Student: The target is a DUF1292 domain-containing protein from Bacillota.

Target sequence: MDFKSVLPGVKIVKEDETGKEEELFISQNDKIIVETLNGRKIKGDFMQIEYARYTEEDDIVFVHKDENGENEGIPFDTIADICKL

Starting nanobody, with both chains numbered sequentially: EVQLVESGGGVVQPGRSLRLSCAASGFSISEYSMHWVRQAPGKGLEWIGNINYAGYTNYNPSLKSLVTISRDDSTNTLYLQMNSLRAEDTAIYYCARRPRFGIFGRFNFDYWGKGTLVTVSS

This is the structural model for those sequences.
């Protein structure tokens, strides 16, 4: 078996208030929109999730932003929604 | 049974400070992201901020200098300290629990308190 490329990715299971589930698969460099709880929308390329399993920090979604080409870490607990474009 | 009960609301004069409490039962607040949300009369919900399971806080940038969120794990109580209160801070203040997994969308929290009314009036 020959591997042509290997990309990290995440599966996100979204559940609405009625209990309906939707699975979302995001690979590195997929175009996403992140909506925050204060209503901000960040469009960019998904980079990674940094998990704070052994730290006192948030789990953080990193995005390479379309608007200015800068990287931003968005704390997961402040995210209202993530959509793949 | 999960319950959230806010208290500490009332009528206060402009420029004063107020601390709201949210007593939680049926779960440990140290295991969830706990949030404060408010609704001014005739307006939509406004997210204030959170404290996550690790104790990190995040705030709505428009309110960052005016509020502080903390918790006391031994009493299972969430707090909102508000300073330099203004008439526009008049609102019902809710505490809410964010599930660690699953529910997305603005203001989709799995449990809400009943709210406590804060009226800022001279």
């Amino acid at each position: 078996m020959d591997f042509k490329s290997v990309l990290p990715g995440v599966k996100i299971v979204k559940e609405d208030e009625t209990g309906k589930e939707e699975e979302l698969f995001i690979s590195q460099n997929d175009k996403i929109i992140v909506e925050t709880l204060n209503g901000r929308k960040i469009k960019g390329d998904f980079m990674q999730i940094e998990y704070a399993r052994y730290t006192e920090e948030d789990d953080i979604v990193f995005v390479h932003k379309d608007e200015n080409g800068e990287n931003e870490g968005i704390p997961f607990d402040t995210i209202a929604d993530i959509c793949k474009l | 049974e999960v319950q959230l009960v806010e208290s500490g609301g009332g009528v206060v004069q402009p420029g004063r400070s107020l601390r709201l409490s949210c007593a939680a039962s049926g779960f440990s607040i140290s295991e969830y992201s706990m949030h404060w949300v408010r609704q001014a009369p005739g307006k939509g919900l406004e997210w204030i901020g959170n404290i996550n399971y690790a104790g990190y806080t995040n705030y709505n940038p428009s309110l960052k200098s005016l509020v502080t969120i903390s918790r006391d794990d031994s009493t299972n109580t969430l707090y909102l300290q508000m300073n330099s209160l203004r008439a526009e801070d008049t609102a019902i203040y809710y505490c809410a629990r964010r599930p660690r997994f699953g529910i997305f969308g603005r203001f989709n929290f799995d449990y809400w308190g009943k709210g406590t009314l804060v009226t800022v009036s001279s």

All structures and binding effects here are computed, not measured.

The first mutant changes the binder by Tyr53Arg, Ile103Lys, Phe104Leu and Phe107Gly. Ile103 touches target Glu15, Phe104 rests on a patch including target Ile12, Phe76 and Ala80, and the others make only glancing contact. What's the likely effect?

Tutor: Likely a large gain in binding, making this the best design so far. The pose shifts, and Arg53 meets target Glu56. Lys103 forms salt bridges with target Glu15 and Glu21. Leu104 adds target Ile79 and Ile82, with backbone hydrogen bonds to Val13 and Glu15, while Gly107 also bonds to target Glu15. Charge matching and backbone pairing probably help, though no single mutation can be credited.

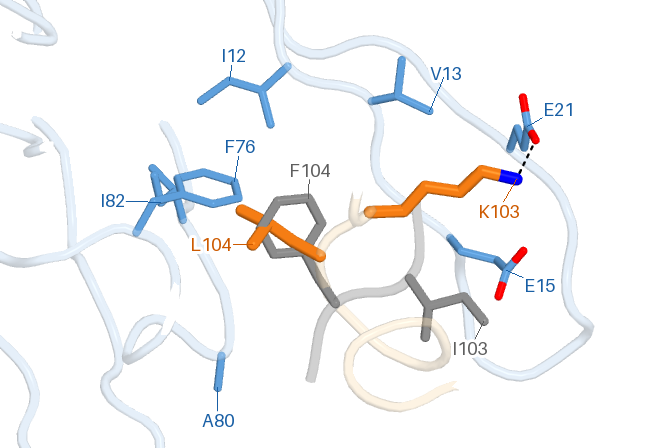
Phe104Leu and Ile103Lys, old side chains gray and new orange, with target residues including Ile12, Glu15, Glu21 and Phe76 in blue. Only one of the repeated predictions is pictured each time, with dashes for its possible hydrogen bonds; the discussion ignores those that don't recur across predictions.

Student: Leu104 occupies that hydrophobic patch, Asn108 bonds to target Ala80, and Phe109 touches target Leu37. After Leu104Ile, Asn108Arg and Phe109Met, does the binder bind more or less avidly?

Tutor: Less avidly, the predictions suggest. Arg108 and Met109 touch target Leu37, but Ile104 loses the patch and its backbone bonds. Isoleucine's branching near the backbone may fit poorly.

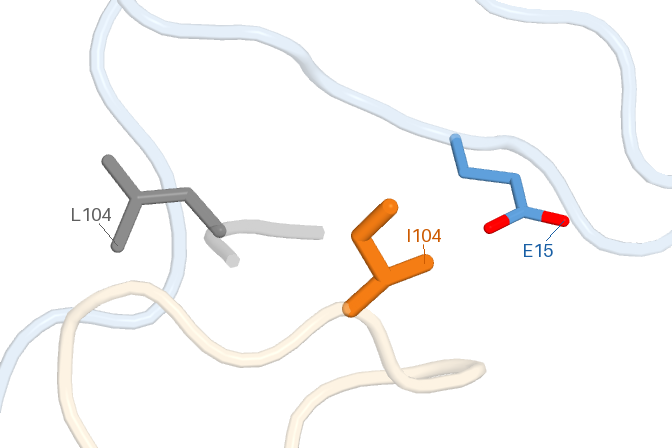
Leu104Ile near target Glu15, with the old binder overlaid on the new pose.

Student: Do Leu104Phe and Asn108Arg, at two of those same sites, gain or lose affinity against the best design so far?

Tutor: They lose predicted affinity. Arg108 keeps the bond to target Ala80, but Phe104 retains only target Phe76. The larger ring may unsettle the loop.

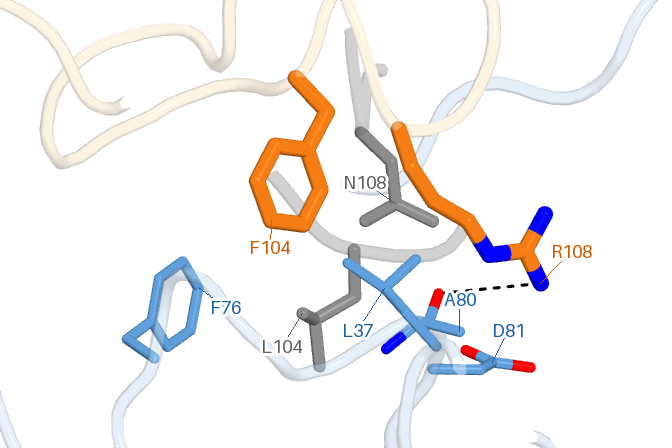
Leu104Phe and Asn108Arg near target Leu37, Phe76 and Ala80, old binder overlaid.

Student: Arg53 and Ala54 touch target Glu56, while Lys103 and Leu104 hold the salt bridges and patch. Is Arg53Tyr with Ala54Gly, Lys103Leu and Leu104Phe a gain or a loss?

Tutor: A predicted wash, so it isn't kept. Leu103 loses the salt bridges, but Phe104 covers the patch this time, and binder Asn58 regains a hydrogen bond to target Asp58, perhaps compensating.

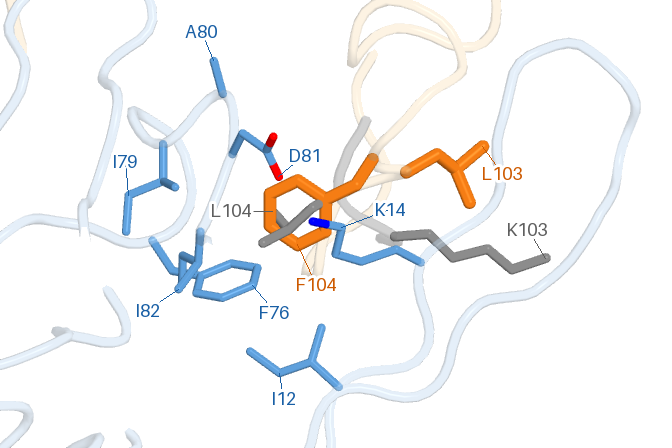
Leu104Phe and Lys103Leu with target Ile12, Phe76 and Ile79.

Student: Do Ser33Tyr, Lys103Tyr and Gly105Asn make a better or worse binder? Lys103 has its salt bridges, Ser33 touches target Asp77, and Gly105 pairs with target Ala80's backbone.

Tutor: A far worse one, by prediction. No reliable bound arrangement emerges, so contacts can't explain why.

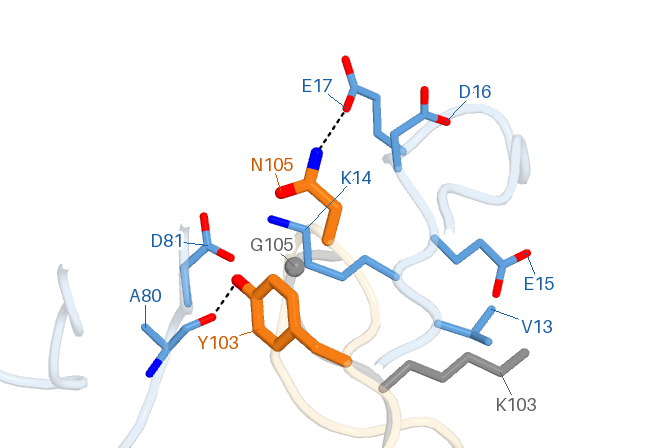
Lys103Tyr and Gly105Asn with target Val13, Glu15 and Ala80.

Student: What do Tyr56Leu, Arg98Pro, Arg106Lys and Asn108Asp do to affinity? Tyr56 lacks a lasting contact. The others bond to the target's backbone: Arg98 at Phe76 and Ile79, Arg106 at Glu15, and Asn108 at Ala80.

Tutor: They sharply reduce predicted affinity, leaving the pose uncertain. Proline can't supply arginine's hydrogen bonds, which may contribute.

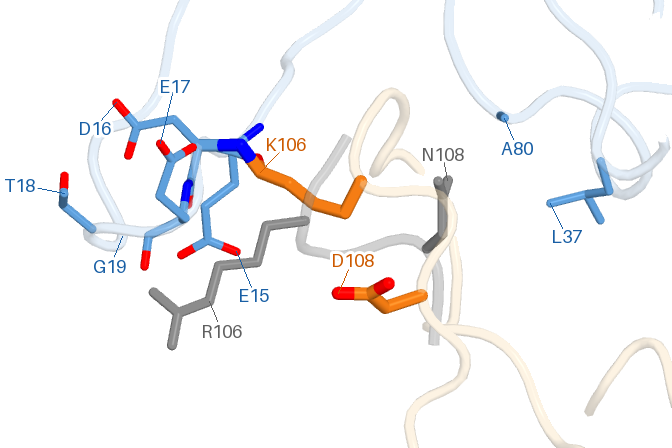
Arg106Lys and Asn108Asp with target Glu15, Leu37 and Ala80.

Student: What's the likely effect of His35Val, Tyr56Lys and Arg98Leu? His35 only grazes target Leu37 and Asp77; the other two sit as before.

Tutor: Likely a large loss, with no dependable pose. Removing Arg98's bonds is again a plausible cause.

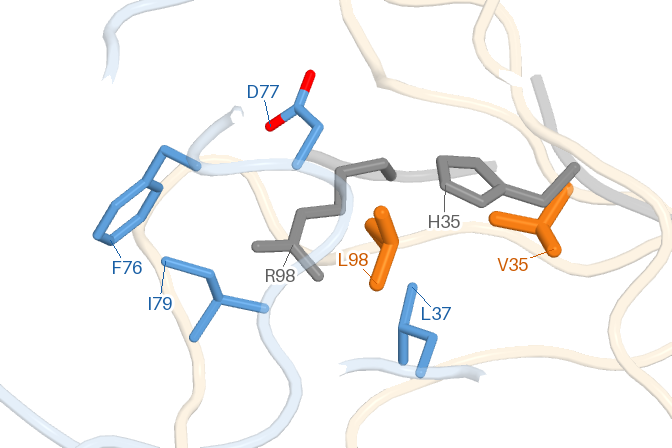
Arg98Leu and His35Val with target Leu37, Phe76, Asp77 and Ile79.

Student: Ala54 touches target Glu56 and Glu57, and Arg106 pairs with target Glu15. After Ala54Gly and Arg106Lys, is binding more or less avid?

Tutor: More avid, as modelled, and this becomes the best design so far. Gly54 makes a backbone bond with target Glu56, perhaps helped by glycine's flexibility. Lys106 keeps the pairing and adds target Glu17, and binder Asn58 bonds to target Asp58.

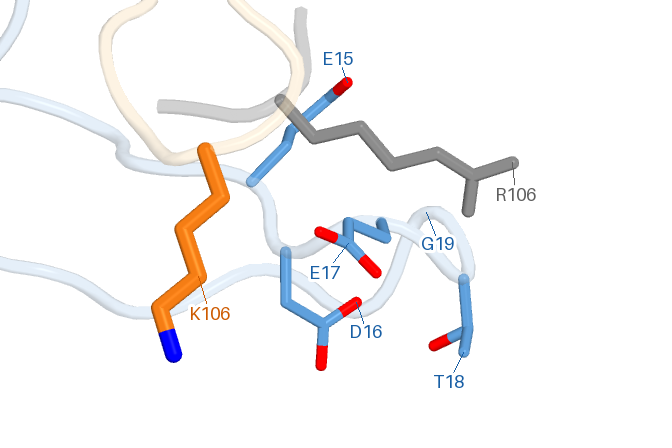
Arg106Lys beside target Glu15 through Gly19.

Student: Do Asn50Tyr, Gly54Lys, Asn58Arg and Arg98His gain or lose affinity? Asn50 skims target Asp77 and Thr78; the others make the hydrogen bonds already described.

Tutor: They lose a great deal of predicted affinity. Tyr50 bonds to target Asp58, Arg58 to target Glu57, and His98 to target Asp77. These apparently can't replace the original bonds of Gly54, Asn58 and Arg98.

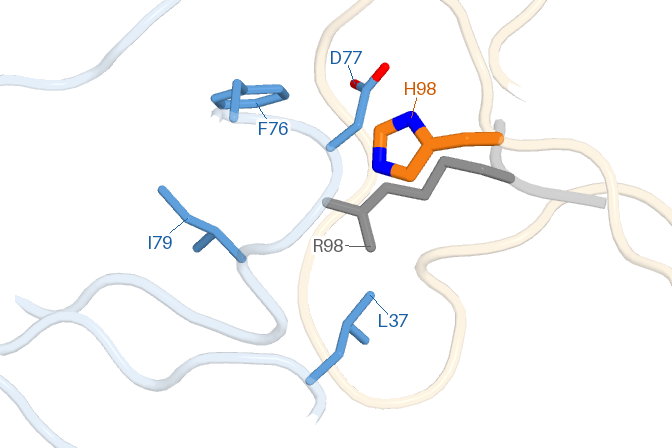
Arg98His with target Leu37, Phe76, Asp77 and Ile79.

Student: Phe101 has no stable partner, Leu104 fills the patch, and Lys106 meets target Glu15 and Glu17. Are Phe101Gly, Leu104Gly and Lys106Arg a gain or a loss?

Tutor: A predicted loss. Arg106 forms a salt bridge with target Glu17, but Gly104 has no side chain to fill the patch, which probably outweighs it.

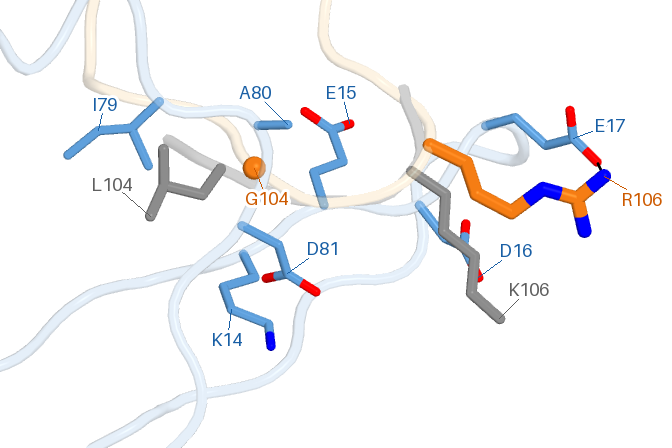
Leu104Gly and Lys106Arg with target Glu15, Glu17 and Ala80.

Student: Do Asn52Tyr, Leu104Asp and Gly107Ala make a better or worse binder? Asn52 bonds to target Asp58, Leu104 holds the patch, and Gly107 now just brushes target Glu15.

Tutor: A far worse binder is expected, with no trustworthy pose. Burying aspartate's charge among hydrophobic residues would probably be costly.

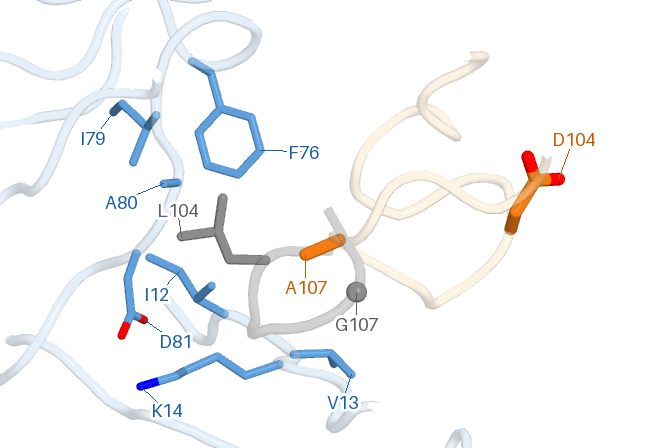
Leu104Asp and Gly107Ala overlaid on the earlier pose, with target Ile12, Phe76 and Ile79.

Student: What do Ser33Asp, Arg98Leu and Leu104Phe do to affinity? Ser33 and Arg98 both touch target Asp77, beside Leu104's patch.

Tutor: They greatly reduce computed affinity, and the placement is unresolved. Removing a positive charge and adding a negative one near target Asp77 may cause repulsion.

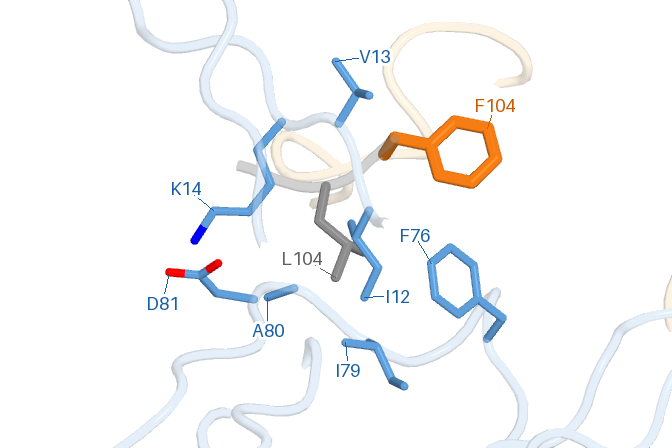
Leu104Phe with target Ile12, Phe76 and Ile79.

Student: What's the likely effect of Ser30Arg, Leu104Phe, Lys106Arg and Asn108Gly? Ser30 has no consistent contact; the others hold the target's patch, Glu15 and Ala80, respectively.

Tutor: Likely a loss. The binder shifts and Arg30 forms a salt bridge with target Glu56, but Phe104 keeps only target Phe76, while Arg106 and Gly108 disengage. The loosened CDR3 loop probably matters more.

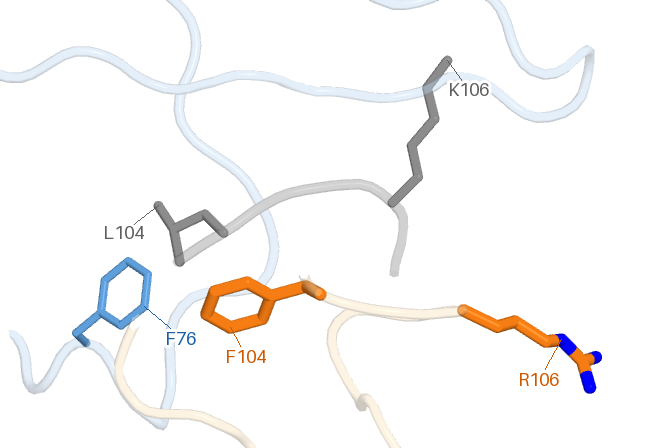
Leu104Phe and Lys106Arg with target Phe76, old binder overlaid.

Student: Lys103 now bridges to target Glu15, with Leu104 still in the patch. After just Lys103Leu and Leu104Phe, is binding more or less avid?

Tutor: Less avid, by prediction. Leu103 lets go, and Phe104 merely grazes target Glu15. The earlier mutant that broke even includes this pair, so its cost seems to depend on the rest of the sequence.

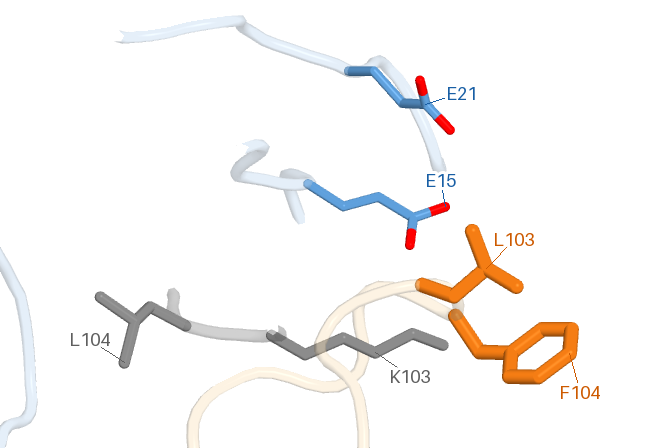
Leu104Phe and Lys103Leu with target Glu15 and Glu21, old binder overlaid.

Student: Do Arg98Leu and Lys103Met gain or lose affinity? Arg98 bonds to target Phe76 and Ile79, and Lys103 to target Glu15.

Tutor: Predicted affinity falls steeply, with no convincing pose. Both remove positive charges that probably suit this acidic surface.

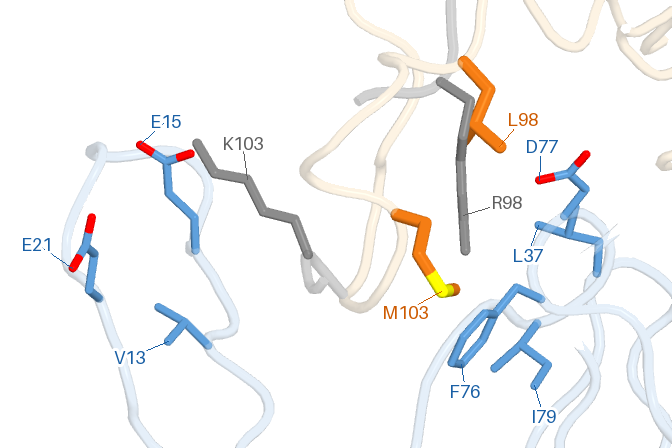
Arg98Leu and Lys103Met with target Glu15, Glu21, Phe76 and Asp77.

Student: Tyr56 touches target Glu57, Asn58 bonds to target Asp58, and Asn108 to target Ala80. Do Tyr56Arg, Asn58His and Asn108Ser make a better or worse binder?

Tutor: A better one, as predicted, so they're kept. His58 lies against target Pro75 and Thr78, and Ser108 preserves the bond to target Ala80. Arg56 hardly reaches target Glu57 and Asp58, though its charge may complement them.

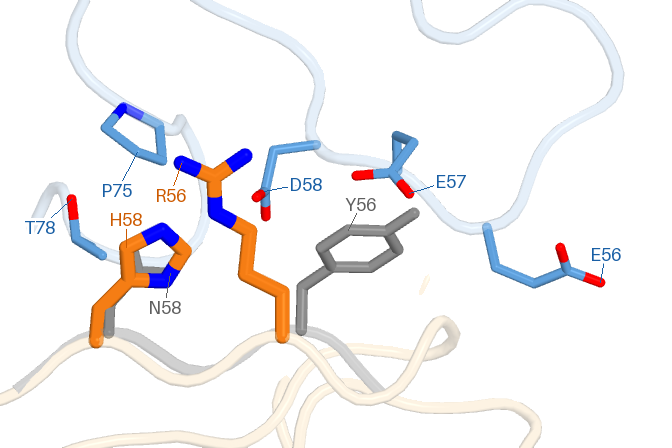
Asn58His and Tyr56Arg with target Glu57, Asp58, Pro75 and Thr78.

Student: Which design is best overall?

Tutor: That one, predicted to bind far better than the start. It carries Tyr53Arg, Ala54Gly, Tyr56Arg, Asn58His, Ile103Lys, Phe104Leu, Arg106Lys, Phe107Gly and Asn108Ser.

Its sequence: EVQLVESGGGVVQPGRSLRLSCAASGFSISEYSMHWVRQAPGKGLEWIGNINRGGRTHYNPSLKSLVTISRDDSTNTLYLQMNSLRAEDTAIYYCARRPRFGKLGKGSFDYWGKGTLVTVSS

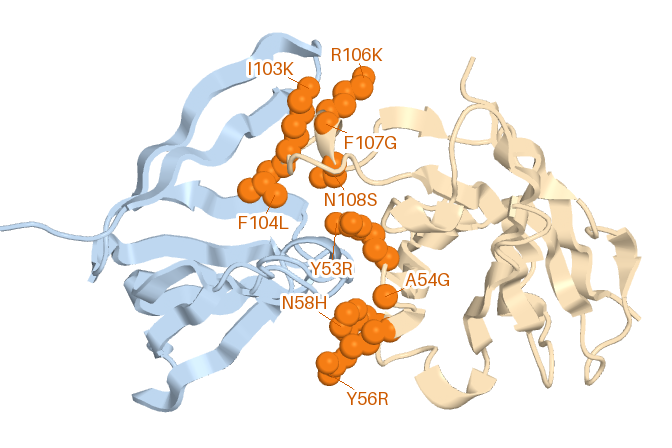
The final complex, target pale blue and binder pale orange, with side chains that differ from the start as orange spheres.

Student: What does this target want from a binder?

Tutor: Because the mutations come in groups, individual roles are inferences. The predictions favor a CDR3 with arginine at 98, bonding to the target's backbone at Phe76 and Ile79, and leucine at 104, filling the hydrophobic patch. They favor lysine at 103, facing target Glu15 and Glu21, and backbone bonds from binder positions 104 to 107, with glycines at 105 and 107. A small polar side chain at 108 suits target Ala80's backbone.

In CDR2, they favor Gly54 and nearby positive charges facing the target's acidic loop from Glu56 to Asp58. Framework Trp47 adds contact with target Leu37, Asn38 and Thr78.

They argue against replacing Arg98, since every mutant lacking it fares far worse, and against uncharged substitutes for Lys103. Isoleucine, phenylalanine, glycine and aspartate at 104 never accompany an improvement over leucine. New salt bridges elsewhere don't appear to make up for losing these central contacts.